# Reshaping a nanobody interface on a bacterial YcfA family protein

The target is a bacterial YcfA family protein, possibly one domain of a longer chain. The binder is a nanobody of 122 residues. Each chain is numbered sequentially from its first residue shown. Complex structures and binding outcomes alike are computed here, not measured, so whether any design really binds is unknown.

Target sequence: MSPRLPNITAKEAASAFAKAGFKLVGQRGSHARMKNAEGVQIVIPMHTGDIKRPLLKAAIKQAGLTETEFRKLL

Starting nanobody: EVQLQASGGGLVQAGGSLRLSCAASGSDFLVLAWAWYRQSPGKERELVAKSRFGSTTYADSVKGRFTISNDAAKNTVDLQMNSLKPEDTAVYYCNADLWRLRNGRVVNANVWGQGTQVTVSS

Here is the predicted structure of the unmutated complex.
Amino acid sequence: MSPRLPNITAKEAASAFAKAGFKLVGQRGSHARMKNAEGVQIVIPMHTGDIKRPLLKAAIKQAGLTETEFRKLL
Amino acid sequence: EVQLQASGGGLVQAGGSLRLSCAASGSDFLVLAWAWYRQSPGKERELVAKSRFGSTTYADSVKGRFTISNDAAKNTVDLQMNSLKPEDTAVYYCNADLWRLRNGRVVNANVWGQGTQVTVSS
């Protein structure tokens, strides 16, 4: 997909998912959990620095979004 | 807003135990780290215990006697204080680092609870 996903932090990713309707619902270890109204859950690693791209792509897919849709929420 | 409410203080004899609790209330937040601080008259507020991502740290003066624990489902943190000494007498404060959801954005916040008095008599 072009343009590519930018490098973003966990907080930036969480903000984008919040715009897609996900709410902060808890924490499991070093991972934030978010859930939308349909019951879909995603996890976001909360390590410092940018989220590794494969993990970000997996979270986007788990949220039911395309990467194009996700980029529009950044 | 997110508010912290601490409780569980009181008067206890030296060698006794107390359990402090602190609860976070509000909406659209996630607590990242909990801490307990204490302050005696004429002294600066000092860190007692901190919990972040399951990792804990303690002030040297309380190691082996105090245990911090939290319940993510209830948004609470406790401080179990055993083998209390008169020098543990202080006002104890809970503190939280958190994410908040505001206007479609996740932002950092740090929030303090009101103090709870702990008095240890000899």

The starting design sits across a helical face of the target (Ala10 to Lys19), the neighboring strands (Lys23 to Gln27, Ala32, Met34, Ile44, Pro45) and nearby loop residues, including Met46. From the binder's CDR3, Trp99 packs against target Ala10, Lys11, Ala14, Leu24 and Met46, while Leu101 rests on Ala18. Val106 packs on Lys11 and Ala14, and its backbone hydrogen-bonds to Ser15. Arg105 lies near Lys19, which is also positive. From CDR1, Leu30 covers Gly26, Gln27, Ala32 and Met46, and Leu32 meets Met46. Phe53, in CDR2, packs on Gln27, Ser30 and Met46.

Each candidate below is compared with the parent, the best design so far.

1. The first candidate carries F53S/L101I. In the parent, Phe53 packs on target Gln27, Ser30 and Met46, and Leu101 on Ala18. In the event of F53S/L101I, affinity for the target will probably increase, so this becomes the new parent. Ser53 keeps only a glancing contact with Gln27, while Ile101 reaches both Ala18 and Leu24. Binder Asp28 now packs on Lys23, and its side chain hydrogen-bonds to the backbone of Leu24. These new contacts may outweigh the lost aromatic packing, but the two swaps are not separated.

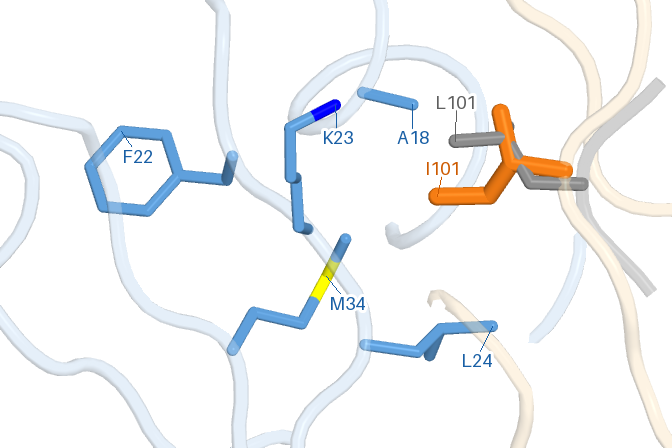
L101I beside target Ala18 and Leu24, with the old side chain in gray, the new one in orange and the target's residues in blue. Dashes in these pictures mark polar contacts in a single prediction; some don't hold up in repeat predictions, and the text doesn't count them.

2. The next candidate combines D28N/R105N/N108D. Asp28 packs on target Lys23 and hydrogen-bonds to the backbone of Leu24; Arg105 grazes Ser15, and Asn108 grazes Lys11. The predicted consequence of D28N/R105N/N108D for complex formation is a gain, and all three swaps are carried forward. Asn28 keeps both of the old contacts, Asn105 lightly touches Ser15 and Lys19, and Asp108 forms a salt bridge with Lys11. That pairing of opposite charges is a likely contributor, though the candidate cannot show which swap matters most.

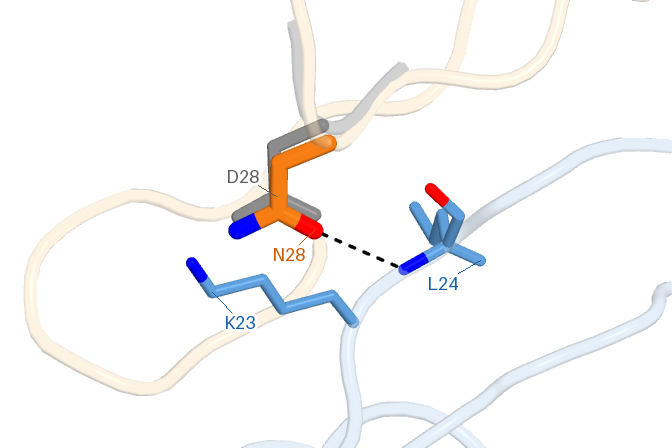
D28N beside target Lys23 and Leu24.

3. This candidate tests N28V/V31I/N105E. Asn28 holds Lys23 and the Leu24 backbone, Val31 skims Gln27, and Asn105 lightly touches Ser15 and Lys19. Modelled variant N28V/V31I/N105E behaves as a badly compromised binder, so the parent stays. The prediction settles on no trustworthy placement for the new residues, so contacts cannot explain the drop. Valine cannot replace the side-chain hydrogen bond of Asn28, which may be part of the cause.

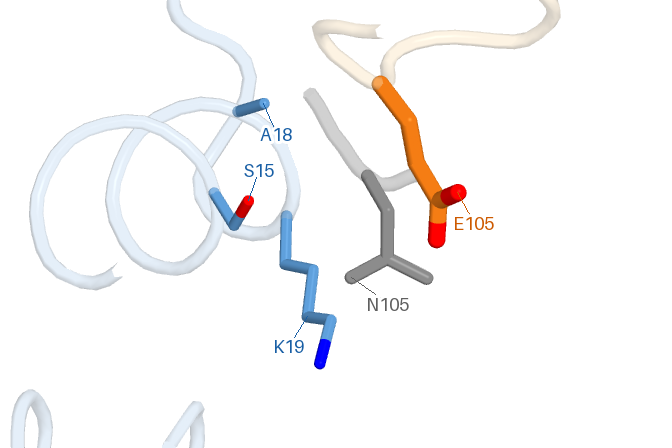
N105E near target Ser15, Ala18 and Lys19, with the variant laid onto the earlier design's pose.

4. Here the swaps are L30Y/R100V/D108F. Leu30 packs on target Gly26, Gln27, Ala32 and Met46, Arg100 brushes Leu24, and Asp108 is salt-bridged to Lys11. In silico, L30Y/R100V/D108F should lower affinity for the target by a wide margin, and the parent is kept. Again there is no reliable pose to read. Phenylalanine has no charge with which to pair with Lys11, a plausible part of the loss, but the three swaps remain entangled.

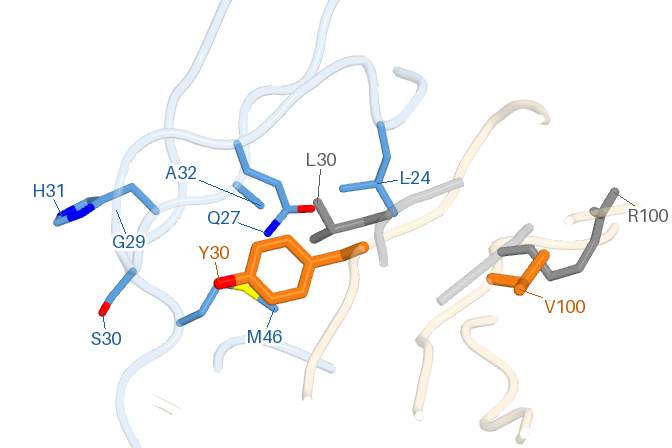
L30Y and R100V near target Leu24, Gln27, Ala32 and Met46.

5. The candidate is L30Q/G104L/D108G. Leu30 and Asp108 have the contacts just described, and Gly104 lightly touches Ser15, Ala18 and Lys19. In the event of L30Q/G104L/D108G, affinity for the target will probably decrease sharply; the parent is unchanged. Gln30 still packs on Gly26, Gln27 and Met46 and hydrogen-bonds to Gln27, Leu104 packs on Lys19, and Trp99 and Ile101 even pick up new neighbors. Gly108, however, merely grazes Lys11. The missing salt bridge may weigh heavily, since little else in the contacts accounts for so large a fall.

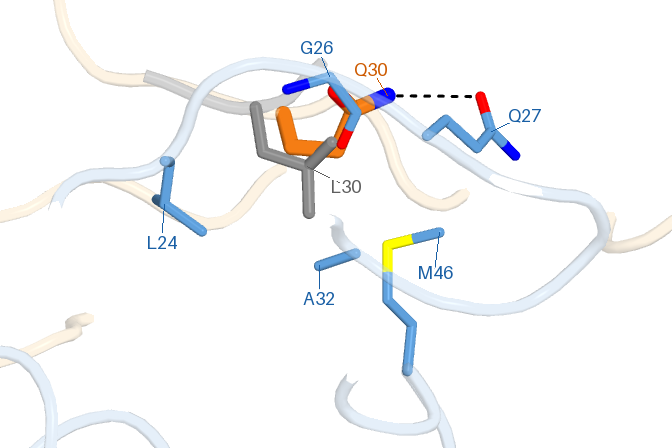
L30Q beside target Gly26, Gln27, Ala32 and Met46.

6. This candidate carries N28D/I101L/N105R, which restores the starting residue at all three positions. Asn28 holds Lys23 and the Leu24 backbone, Ile101 packs on Ala18 and Leu24, and Asn105 only skims Ser15 and Lys19. The predicted consequence of N28D/I101L/N105R for complex formation is a loss, and the parent remains. Asp28 gains a salt bridge with Lys23 but no longer shows its bond to the Leu24 backbone, Leu101 keeps only Ala18, and Arg105 again sits near Lys19. Repulsion between those two positive charges is one likely cost.

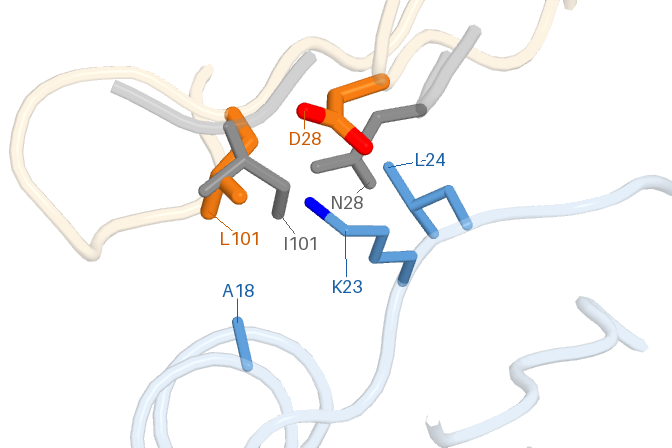
I101L and N28D near target Ala18, Lys23 and Leu24.

7. A single swap follows, F29I. Phe29, in CDR1, makes light contact with target Leu24, Val25 and Gly26. Modelled variant F29I behaves as a binder roughly equivalent to the parent, and it is not carried forward. Ile29 makes the same light contacts, although Ile101 loses its packing on Ala18. Another hydrophobic side chain seems able to fill this peripheral spot.

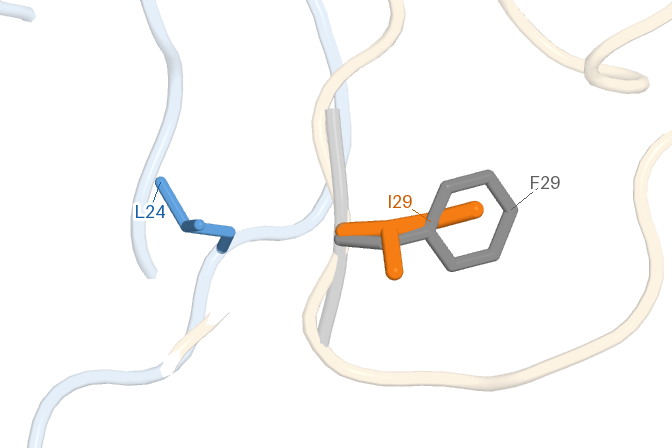
F29I beside target Leu24.

8. The swaps are F29L/W99D. Phe29 lightly touches Leu24, Val25 and Gly26, while Trp99 packs on Ala10, Lys11, Leu24 and Met46. In silico, F29L/W99D should lower affinity for the target severely, so the parent stands. No dependable pose emerges. A small, charged aspartate is a poor stand-in for a large aromatic ring among mostly hydrophobic neighbors, which probably explains much of the result.

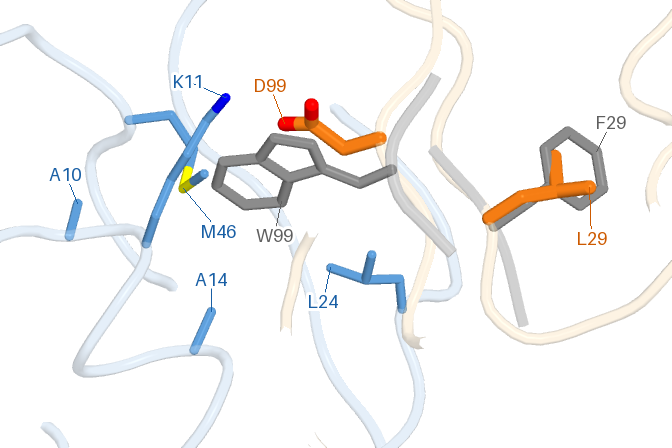
W99D and F29L near target Ala10, Lys11, Leu24 and Met46.

9. This candidate is N28S. Asn28 packs on target Lys23, and its side chain hydrogen-bonds to the backbone of Leu24. In the event of N28S, affinity for the target will probably stay put, and the parent keeps its asparagine. Ser28 preserves both contacts, and Val106 adds packing on Leu24. Both side chains are small and polar, which plausibly makes them interchangeable here.

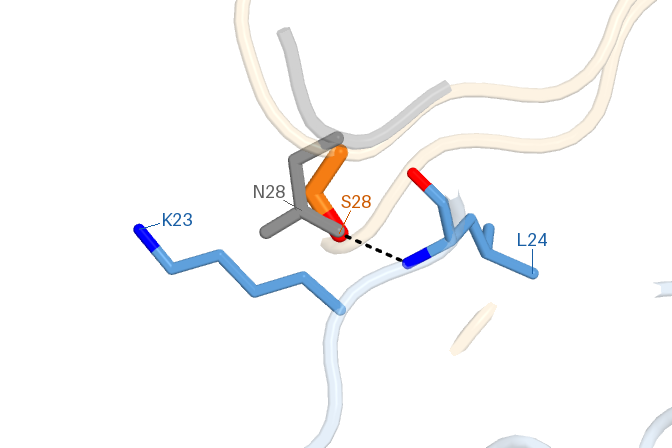
N28S beside target Lys23 and Leu24.

10. The candidate is L30A. Leu30 packs on target Gly26, Gln27, Ala32 and Met46. The predicted consequence of L30A for complex formation is a gain, and the swap enters the new parent. Ala30 covers only Gly26 and Ala32, but the Val31 backbone and framework residue Asn75 now each hydrogen-bond to Gln27, and Trp99 packs on Ala14. The smaller side chain may let these neighbors settle closer. As the only swap, L30A takes the credit.

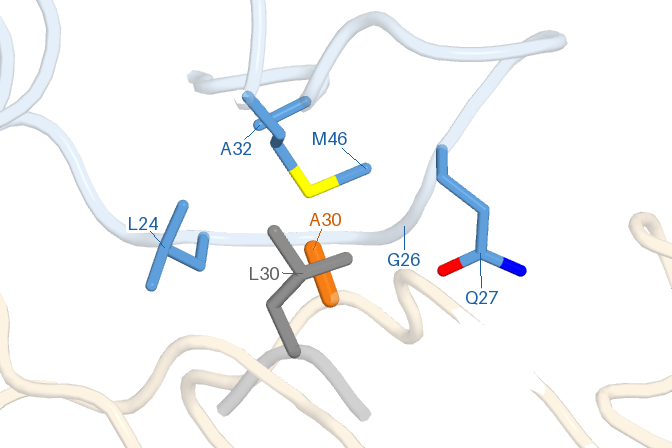
L30A beside target Gly26, Gln27, Ala32 and Met46.

11. Next comes V31H/W99E. The Val31 backbone hydrogen-bonds to target Gln27, and Trp99 now packs on Ala10, Lys11, Ala14, Leu24, Ala32, Ile44 and Met46. Modelled variant V31H/W99E behaves as a severely compromised binder, leaving the parent in place. The pose is too uncertain to interpret. Exchanging a broad aromatic surface for a negative charge is the likelier culprit, though V31H may contribute.

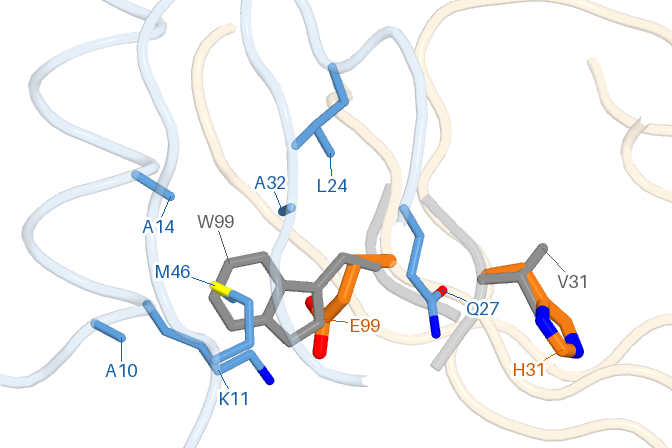
W99E and V31H near target Lys11, Leu24, Gln27 and Met46.

12. The candidate pairs N28L/L32V. Asn28 holds Lys23 and the Leu24 backbone, and Leu32 packs on Met46. In silico, N28L/L32V should lower affinity for the target by a large amount, and the parent persists. Leu28 still packs on Lys23 but loses the hydrogen bond to Leu24, which its nonpolar side chain cannot make. Val32 still meets Met46. The lost bond is a reasonable suspect, though the pair is never split.

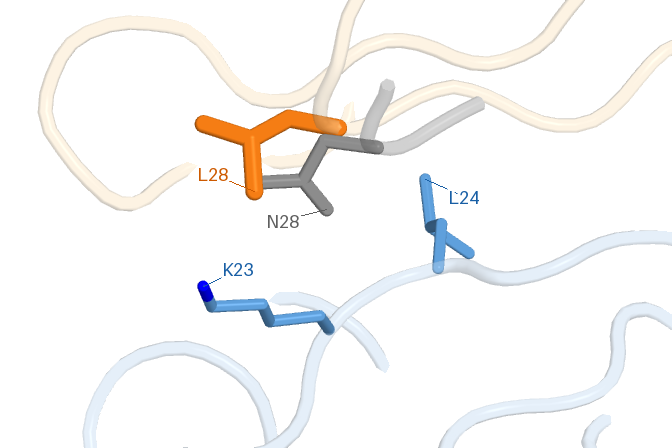
N28L beside target Lys23 and Leu24.

13. W99L is tested alone. Trp99 has the broad set of seven target neighbors listed for candidate 11. In the event of W99L, affinity for the target will probably decrease greatly, so the parent is retained. Leu99 reaches only Lys11, Leu24 and Met46, and both hydrogen bonds to Gln27, from Val31 and Asn75, disappear. Leucine is hydrophobic but smaller, so being greasy is apparently not enough here; tryptophan's size seems to matter.

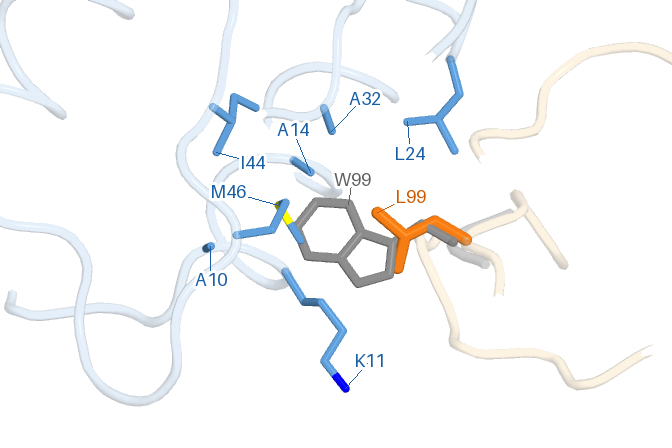
W99L near target Ala10, Lys11, Ala14, Leu24, Ala32, Ile44 and Met46.

14. The swap is I101Y. Ile101 packs on target Ala18 and Leu24. The predicted consequence of I101Y for complex formation is no clear difference, and the parent keeps isoleucine. Tyr101 still packs on Ala18 but not on Leu24. Val106 trades packing on Lys11 for packing on Leu24, while Asp108 packs on Lys11. These exchanges may roughly cancel.

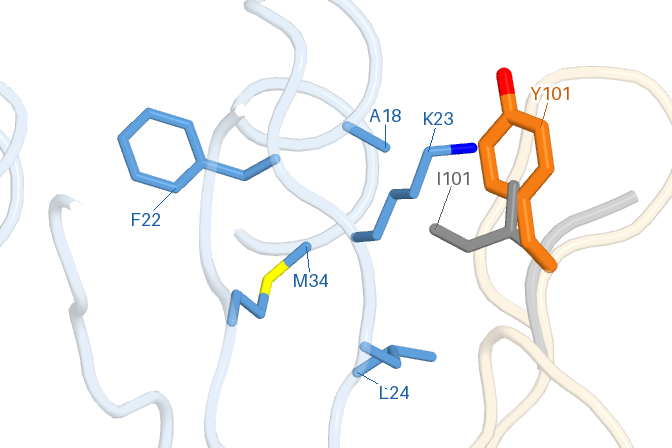
I101Y near target Ala18, Lys23 and Leu24.

15. The candidate is F29M. Phe29 lightly touches target Leu24, Val25 and Gly26. Modelled variant F29M behaves as a compromised binder, and the parent is unchanged. Met29 gains a backbone-to-backbone hydrogen bond with Leu24, but the rest of CDR1 shifts: Ala30 leaves Ala32 for Leu24 and Gln27, Val31 loses its bond to Gln27, and Leu32 moves from Met46 to Gln27. Those losses probably outweigh the one new bond.

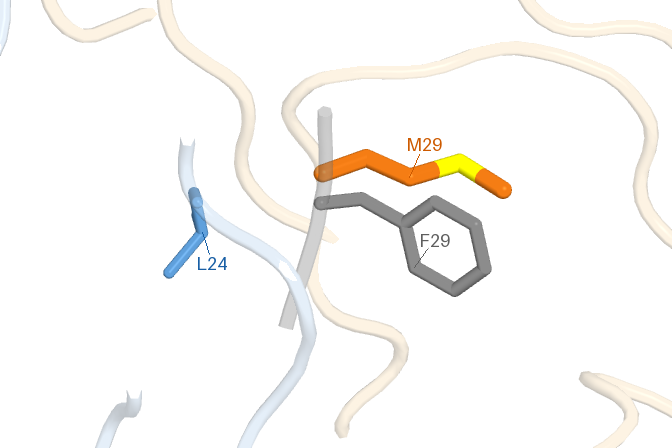
F29M beside target Leu24.

16. This candidate carries I101L/D108P. Ile101 packs on target Ala18 and Leu24, and Asp108 is salt-bridged to Lys11. In silico, I101L/D108P should lower affinity for the target drastically, so the parent stays. There is no trustworthy pose to compare. Uncharged proline cannot keep the salt bridge, which may account for part of the drop.

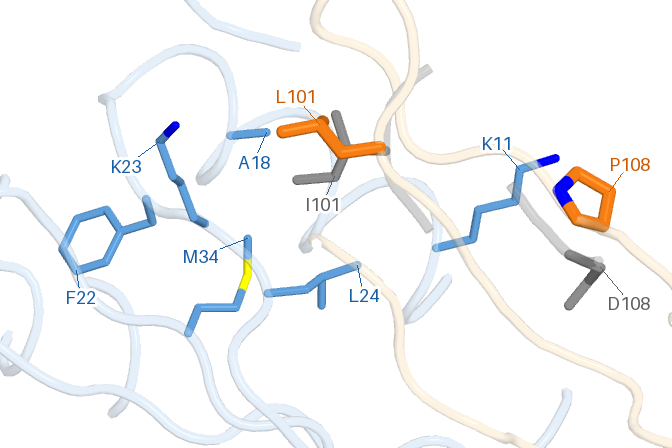
I101L and D108P near target Lys11, Ala18 and Leu24.

17. The swaps are F29L/S53N/W99F. Phe29 makes its usual light contacts, Ser53 grazes target Gly29 and Ser30, and Trp99 packs on its seven neighbors. In the event of F29L/S53N/W99F, affinity for the target will probably fall steeply, and the parent is kept. The new side chains have no reliable placement. Phenylalanine is aromatic but smaller than tryptophan, so lost coverage is a possible reason, with the other swaps unresolved.

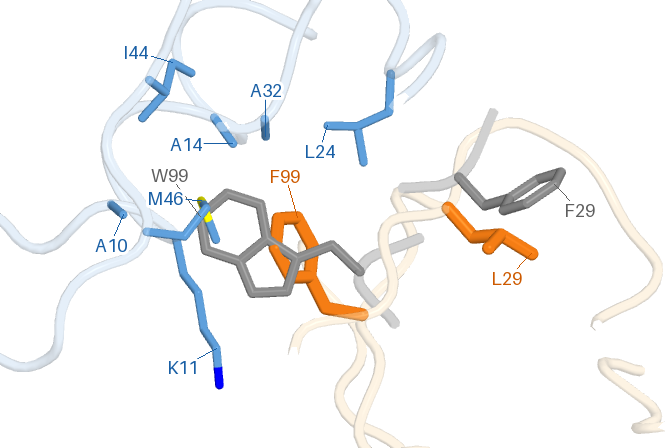
W99F and F29L near target Ala10, Lys11, Ala14, Leu24, Ala32, Ile44 and Met46.

The overall best is therefore the parent set by candidate 10, predicted to be far better than the starting design. It differs by D28N, L30A, F53S, L101I, R105N and N108D.

Final nanobody: EVQLQASGGGLVQAGGSLRLSCAASGSNFAVLAWAWYRQSPGKERELVAKSRSGSTTYADSVKGRFTISNDAAKNTVDLQMNSLKPEDTAVYYCNADLWRIRNGNVVDANVWGQGTQVTVSS

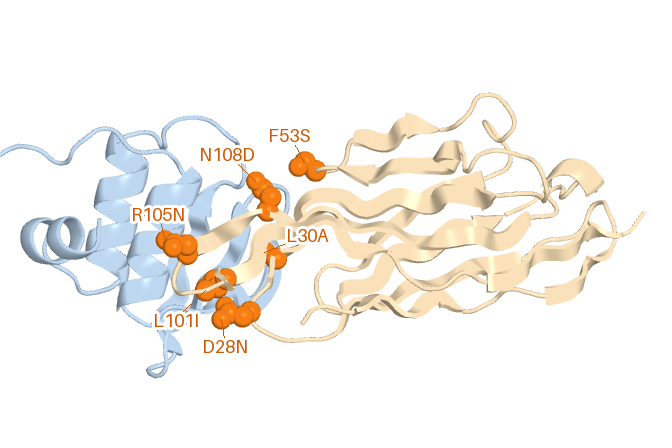
The whole final complex, with the target in pale blue, the binder in pale orange and the side chains that differ from the start as orange spheres.

What does this target want from a binder? The predictions favor, above all, a tryptophan at position 99, spread over the hydrophobic patch from Ala10 and Ala14 to Leu24, Ile44 and Met46. Leucine alone is far worse there, and aspartate, glutamate and phenylalanine each appear only in mixed candidates that also fall far behind.

At position 28, a small polar side chain suits Lys23 and the Leu24 backbone: asparagine and serine score alike, while valine and leucine occur only in poor combinations. At position 30, alanine is favored over leucine. Position 29 accepts phenylalanine or isoleucine, tested before L30A, but methionine is worse. Position 101 tolerates isoleucine or tyrosine.

Aspartate at 108 is the natural partner for Lys11. Its replacements by phenylalanine, glycine and proline all accompany large losses, though never alone. Near Lys19, uncharged Asn105 belongs to the best design; arginine and glutamate there appear in worse company, so neither is cleanly judged. The backbone bonds from Val31 to Gln27 and from Val106 to Ser15 are also worth preserving.

The predictions therefore advise against shrinking or charging position 99, giving up the Lys11 salt bridge, or assuming that more bulk in CDR1 means a better fit.